# Mutating a nanobody against a TNase-like protein

The target is a TNase-like domain-containing protein from the Cyanobacteriota/Melainabacteria group.

Target sequence: MKKFLIIVLTMFLNLSAFASERVQVTLSRIYDGDTIEVINEQNVKENIRLIGIDCFETKEIHRAYTQAYKNKMSIEEVTAKGVQQKKALVKLFETNNKKHLYLLRQGKDAYGRTLGIIYLGRLNINQYMLKSGNAMEYVYIKQ

Starting nanobody, numbered sequentially along the chain: DVQLQASGGGSVQAGGSLRLSCVASQNINDFMFMGWYRQVPGSQRERVALIFDDVTLYAGSVEGRFTISRDNAKNSIYLQMNNLKPEDSAVYYCRALDNNDYWGQGTQVTVSS

The two are predicted to dock like this:
């Protein structure tokens, strides 16, 4: 009895700690389909890389040429698809502009951006972008 | 405390053109979204065009005919409306969105056959 109560209480406390990691934020900018800027819970701007997805670049920068090569696309096709993917994210935020926005942090990338999951109310927008065909799957491979 | 002043409405024959203007009381770079919406009496307000940074969105019914643009120096956005049709007749509203939602006064557009 006492041992079972201790295990249940410990599990409950762990669940509460996990649930408190999600923080309310405010959208500040959308850079592309997988990268946004928010105003965080400390009223500081924070760049968020949407974990688990990848989008094409919207401009002819070095990574866009890499994407063109890897995907057997022209640079024009890459940037056009990147703009389409960004537009889908812009539309999602505009249509849901009255819903609360939440960030679940998952770490930092090599560039110092927060790797994160973004929720519009209950909607996981990382998964929404993938399921709607407006992002590609990206599996982080550590090391 | 944000004010949006829309202008440029009027009457025009089908196939004609009009240019709407919206002047904001503050720097338009401070807004996340700006756009044009329209409403016909008895209907809900619908999005016509949206601008966010370098991204523009259009309603399908106006794509290729309407162009949204911005002029940061004049704190203004514009809607160039070409090849106007009678179904484009509505009150047109300017909108700006940051943490708050701001609407301008409407400007009437009337397109006659």
């Amino acid at each position: 009895m006492k041992k079972f109560l201790i295990i249940v209480l410990t599990m409950f406390l762990n669940l509460s700690a996990f649930a408190s990691e999600r923080v309310q934020v405010t959208l500040s900018r959308i850079y592309d389909g997988d990268t946004i800027e928010v105003i965080n819970e400390q009223n500081v701007k924070e760049n968020i890389r949407l974990i688990g997805i990848d989008c094409f670049e919207t401009k002819e920068i070095h990574r866009a040429y890499t994407q063109a090569y890897k995907n057997k696309m022209s640079i024009e096709e890459v940037t056009a698809k990147g703009v389409q993917q960004k537009k889908a994210l812009v539309k999602l935020f505009e249509t849901n502009n009255k819903k609360h926005l939440y960030l679940l942090r998952q770490g930092k990338d090599a560039y110092g951006r927060t790797l994160g999951i973004i929720y519009l109310g209950r909607l996981n927008i990382n998964q929404y972008m993938l399921k709607s065909g407006n992002a590609m799957e990206y599996v982080y491979i550590k090391q | 405390d944000v004010q949006l002043q829309a202008s440029g409405g009027g009457s025009v024959q089908a196939g004609g053109s009009l240019r709407l203007s919206c002047v904001a009381s503050q720097n338009i770079n401070d807004f996340m979204f700006m756009g044009w919406y329209r409403q016909v009496p008895g209907s809900q307000r619908e999005r016509v065009a949206l601008i966010f940074d370098d991204v523009t969105l259009y309603a399908g019914s106006v794509e290729g005919r309407f162009t949204i643009s911005r002029d940061n120096a004049k704190n203004s956005i514009y809607l160039q409306m070409n090849n106007l049709k009678p179904e484009d007749s509505a009150v047109y509203y300017c909108r700006a969105l940051d943490n708050n939602d701001y609407w301008g006064q409407g400007t009437q557009v009337t397109v006659s056959s």

All structures and binding effects described here are computed, not measured.

## V55W

Problem: Binder V55, in CDR2, rests against target helix residues K86 and K87. What does V55W do?

Solution: The mutant is predicted to bind far more weakly than the start, which remains the template for further mutations. No reliable pose emerges, perhaps because tryptophan is too bulky here.

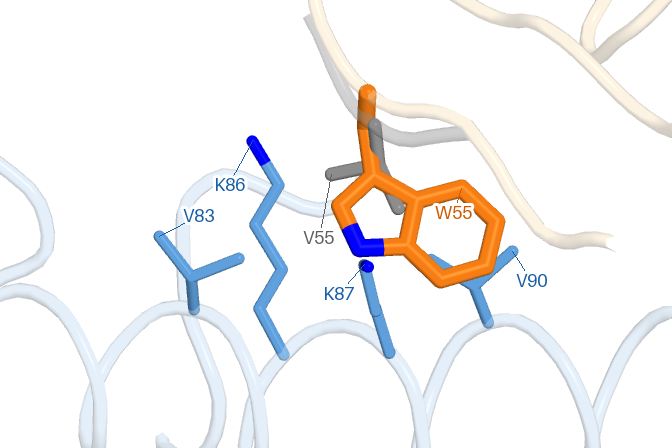
V55W overlaid on the earlier pose near target K86 and K87, with the old side chain gray, the new one orange and target residues blue. Here and below, any dashes link polar atoms that lie close in one sampled model; the text follows the consensus of the predictions, so the two can differ.

## L50M, L57F and N99S

Problem: In CDR2, L50 touches target E94 and L57 touches target K87, while N99 in CDR3 meets target T26. How do L50M, L57F and N99S fare together?

Solution: They score far below the template and are dropped. The binder cannot be placed with confidence, and no single mutation can be blamed.

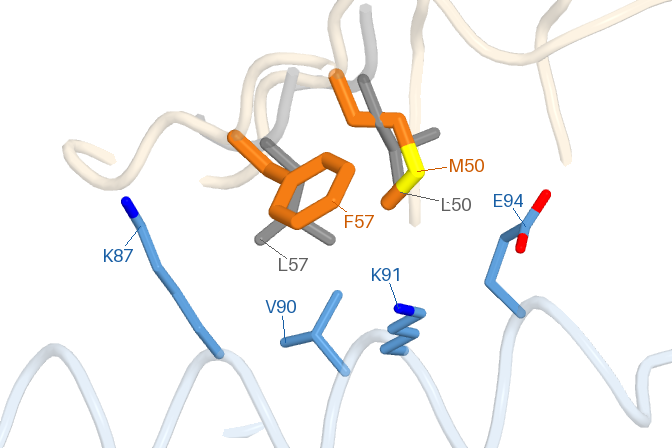
L50M and L57F beside target K87, V90, K91 and E94.

## F33Y

Problem: Binder F33, in CDR1, lies against target V90 and E94. What happens when F33Y adds a hydroxyl?

Solution: The predicted effect is negative, so F33 stays. The pose is uncertain, but burying a polar group beside target V90 may be costly.

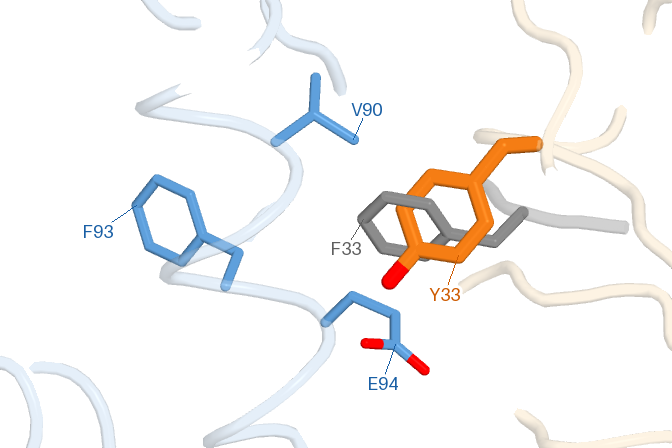
F33Y with target V90, F93 and E94.

## V55P

Problem: V55P puts proline where the CDR2 valine contacts target K86 and K87. How does the complex respond?

Solution: Proline is predicted to destabilize it greatly, and valine is retained. There is no dependable pose to inspect. Proline may distort the loop, and together with V55W this suggests a site sensitive to shape.

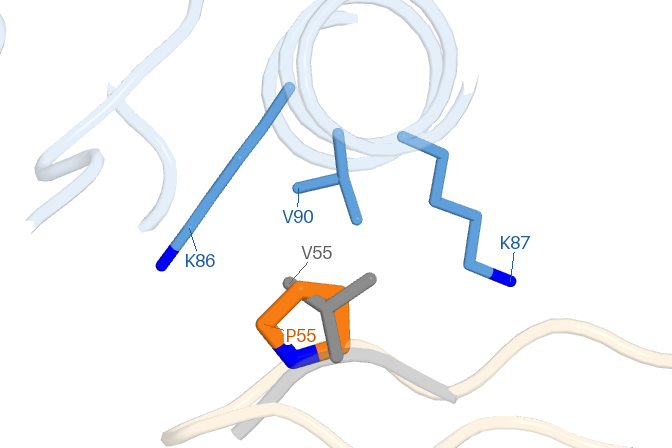
V55P overlaid on the earlier pose, with target K86, K87 and V90.

## T56W

Problem: T56, in CDR2, hydrogen-bonds through its backbone to target K87. What follows from T56W?

Solution: Predicted binding is much weaker, leaving the template unchanged. No convincing arrangement is found. The large ring might disturb the loop conformation that presents this backbone.

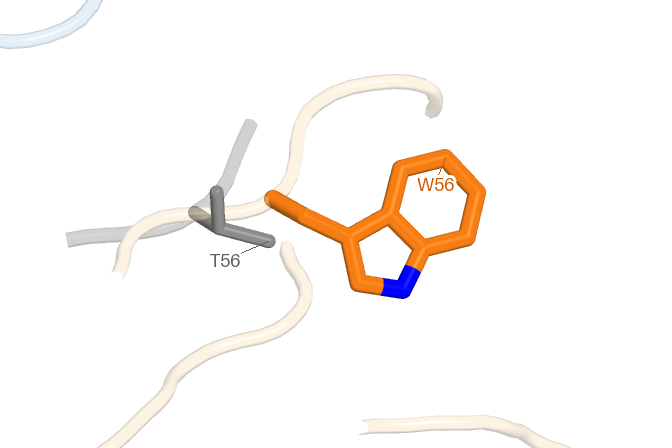
T56W, with no target residue near enough to draw.

## M32W, F52Y and L57I

Problem: M32 in CDR1 touches target L27. In CDR2, F52 touches target I30 and V90, and L57 touches target K87. What do M32W, F52Y and L57I do together?

Solution: This mutant is predicted to bind far more tightly and becomes the template. W32 sits against target T26 and L27 and hydrogen-bonds to the L27 backbone. Y52 keeps the old ring's contacts and bonds to the backbone of target I30. I57 spans target K87, V90 and K91, while binder F33 gains target I30 and F93. Closer packing and bonds to the target's strand backbone plausibly help, though the contributions cannot be separated.

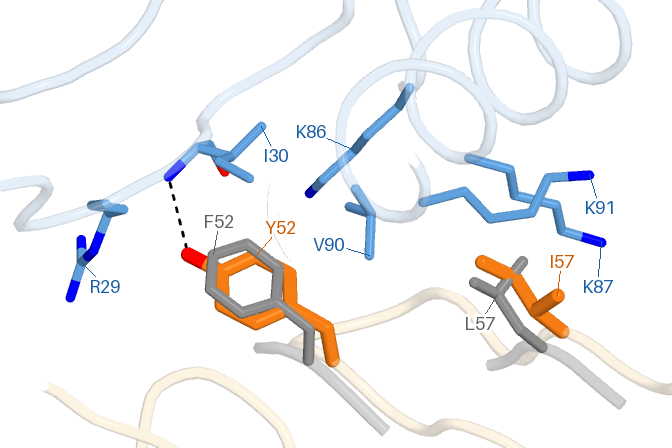
F52Y and L57I among target I30, K87, V90 and K91.

## T56N

Problem: T56N places asparagine at the CDR2 position whose backbone bonds to target K87. Does it matter?

Solution: The predicted effect is positive, and N56 joins the template. The backbone bond persists. Binder W32 trades target T26 for N97, binder L97 reaches target E94, and binder D98 bonds to target N97, although binder R47 loses a bond to target T95. The benefit may be indirect, arising from how the binder seats itself.

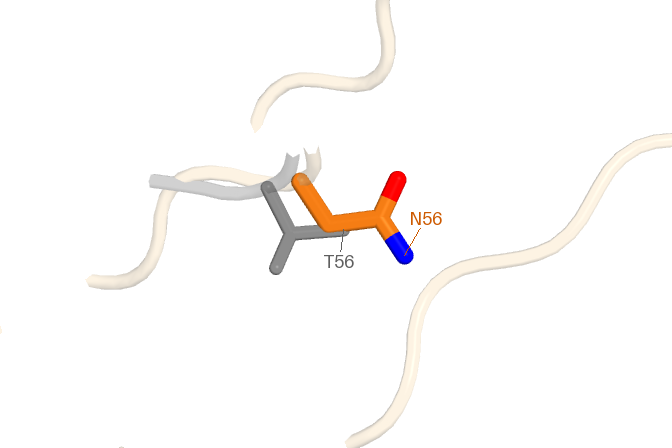
T56N, with no target residue within drawing range.

## F33L

Problem: In CDR1, F33 now contacts target I30, V90, F93 and E94. How does F33L compare?

Solution: It scores about level with the template, which keeps F33. L33 touches only target E94, but binder W32 picks up target F93 and E94 while losing its bond to target L27. The neighboring tryptophan may compensate for the smaller hydrophobic side chain.

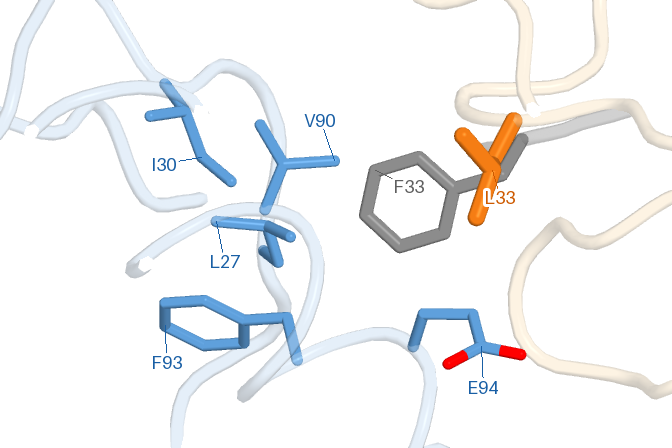
F33L near target L27, I30, V90, F93 and E94.

## Y52A

Problem: Y52, in CDR2, lies against target I30 and V90 and bonds to the I30 backbone. What comes of Y52A?

Solution: Alanine is predicted to stabilize the complex and is carried forward. A52 touches only target V90, and binder R47 now sits near the like-charged target K91. These contacts do not explain the gain. Possibly the ring crowded the interface.

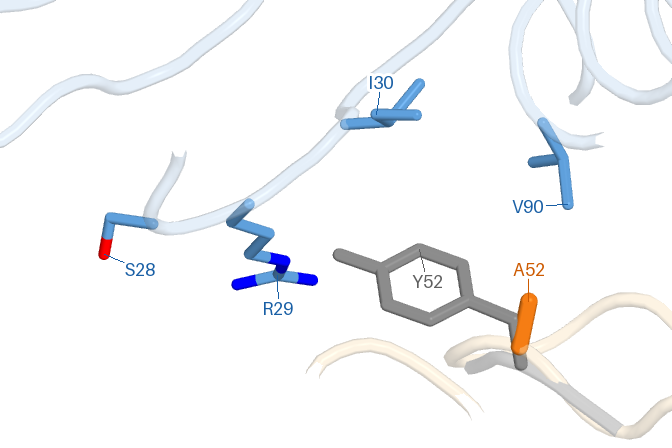
Y52A with target S28, R29, I30 and V90.

## D98K

Problem: D98, in CDR3, uses its backbone to bond to target N97. What does the charge reversal D98K do?

Solution: Predicted binding is essentially unchanged, and the template keeps D98. Lysine makes the same backbone bond, though binder N99 loses its bond to target N97. Side-chain charge seems to matter little here.

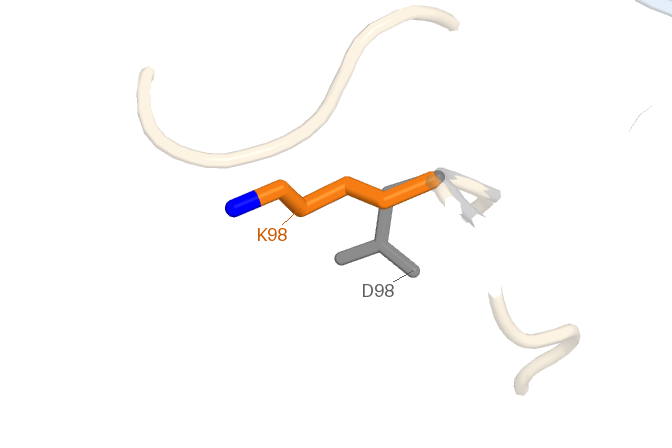
D98K, with no target residue close enough to show.

## F33R

Problem: F33R puts arginine where the CDR1 ring meets target I30, V90, F93 and E94. Which way does predicted binding move?

Solution: It becomes far weaker in the prediction, so F33 stays. No trustworthy pose results. Although arginine could pair with target E94, the mutants at this position together suggest that the patch prefers a nonpolar partner.

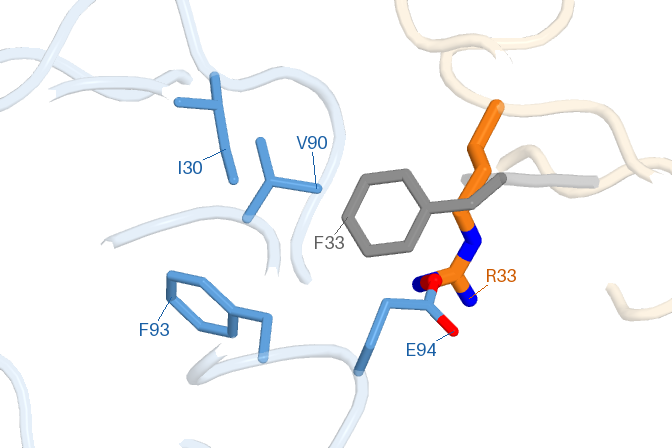
F33R beside target I30, V90, F93 and E94.

## R95N

Problem: R95, in CDR3, forms a salt bridge with target E94 and a hydrogen bond with target N97. How does R95N fare?

Solution: It scores far below the template and is discarded. N95 makes no lasting target contact, and binder L97 loses target E94. Asparagine probably lacks the necessary reach and charge, and new contacts from binder W32 and N99 to target T26 do not make up for it.

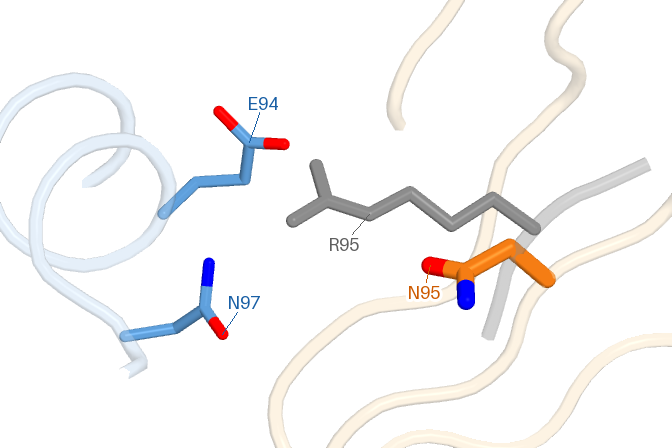
R95N with target E94 and N97.

## I57D

Problem: I57, in CDR2, rests on target K87, V90 and K91. What is the effect of I57D?

Solution: The predicted effect is strongly negative, so I57 remains. D57 forms a salt bridge with target K91 but leaves K87 and V90, and binder F33 loses target I30 and V90. Nonpolar packing, which lysine's long carbon chain also offers, appears worth more here than a charge pair.

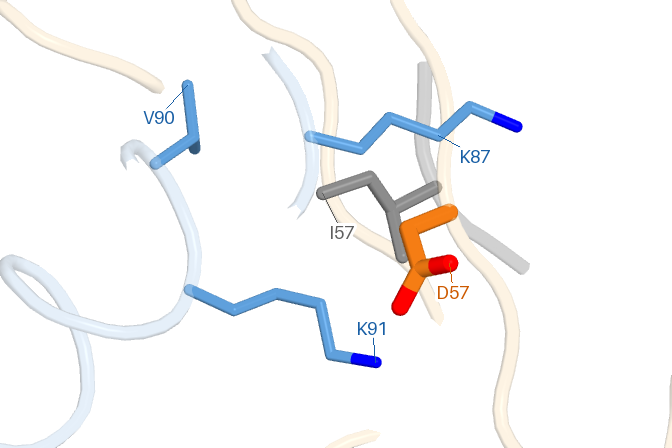
I57D near target K87, V90 and K91.

## R95H

Problem: R95H substitutes histidine for the CDR3 arginine that engages target E94 and N97. What results?

Solution: The mutant is predicted to bind much more weakly, and the template stands. H95 has no stable target partner, and binder W32, D98 and N99 lose their contacts with target N97. Like asparagine, histidine is shorter and largely uncharged, suggesting that arginine's length and charge anchor this region.

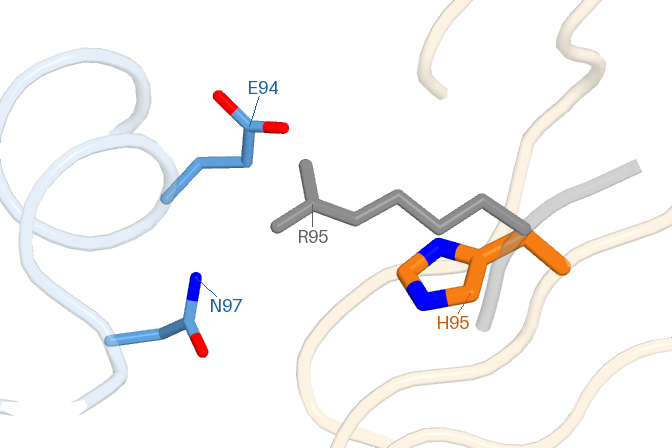
R95H beside target E94 and N97.

## D98I

Problem: D98I brings isoleucine to the CDR3 position that bonds through its backbone to target N97. How does it compare?

Solution: It scores below the template and is not kept. I98 loses that bond and only grazes target L27, while binder W32 loses its bond to the L27 backbone. Since lysine is tolerated, a branched, hydrophobic side chain may be what unsettles the loop.

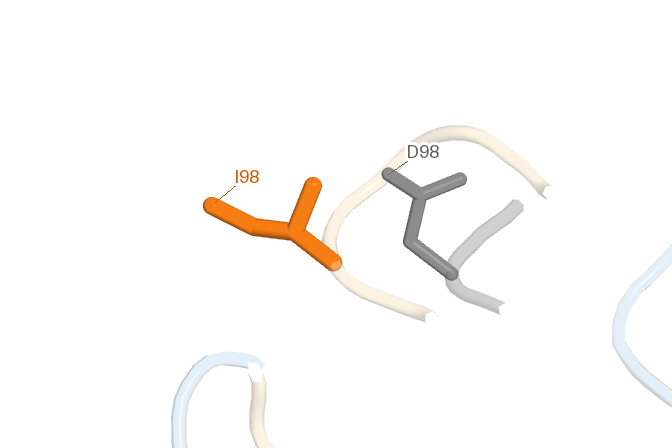
D98I, with no target residue near enough to include.

## N56Y, N99W and N100T

Problem: N56 in CDR2 bonds to target K87, while N99 and N100 in CDR3 bond to target N97. What do N56Y, N99W and N100T do together?

Solution: They are predicted to destabilize the complex greatly and are set aside. Y56 keeps its backbone bond, W99 lies against target T26 and I39, and T100 has no persistent contact. Losing the bonds to target N97 is a plausible cause, but no mutation is isolated.

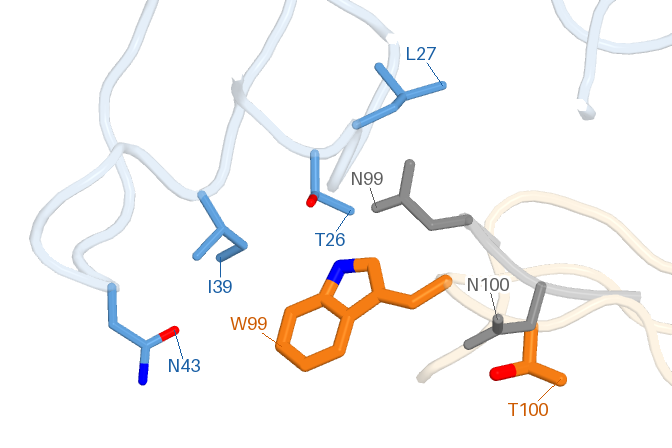
N99W and N100T near target T26, L27, I39 and N43, with the old binder overlaid on the new pose.

## The final design

The best design carries M32W, F52A, T56N and L57I relative to the start. It is predicted to bind far more tightly, with a confidently modelled interface.

Final sequence: DVQLQASGGGSVQAGGSLRLSCVASQNINDFWFMGWYRQVPGSQRERVALIADDVNIYAGSVEGRFTISRDNAKNSIYLQMNNLKPEDSAVYYCRALDNNDYWGQGTQVTVSS

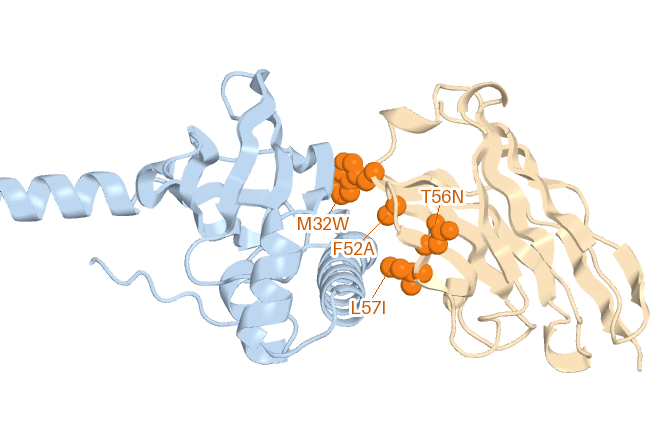
The whole final complex, with the target pale blue, the binder pale orange and side chains that differ from the start as orange spheres.

## What this target wants

The predictions favor nonpolar side chains around target V90: phenylalanine or leucine at binder position 33, isoleucine at 57, and alanine over tyrosine at 52. Compact V55 and N56 suit the surface near target K87. Binder W32 fits against target L27, though its individual benefit is untested.

Polar contacts surround this patch. Target E94 pairs with binder Y37, R47 and the long, positive R95, while target K86 pairs with the binder's acidic D53 and D54. Binder residues 98 to 101 hydrogen-bond to target N97, with either aspartate or lysine acceptable at 98.

In the binder, the predictions disfavor tyrosine or arginine at 33, tryptophan or proline at 55, tryptophan at 56, aspartate at 57, shorter neutral residues at 95 and isoleucine at 98.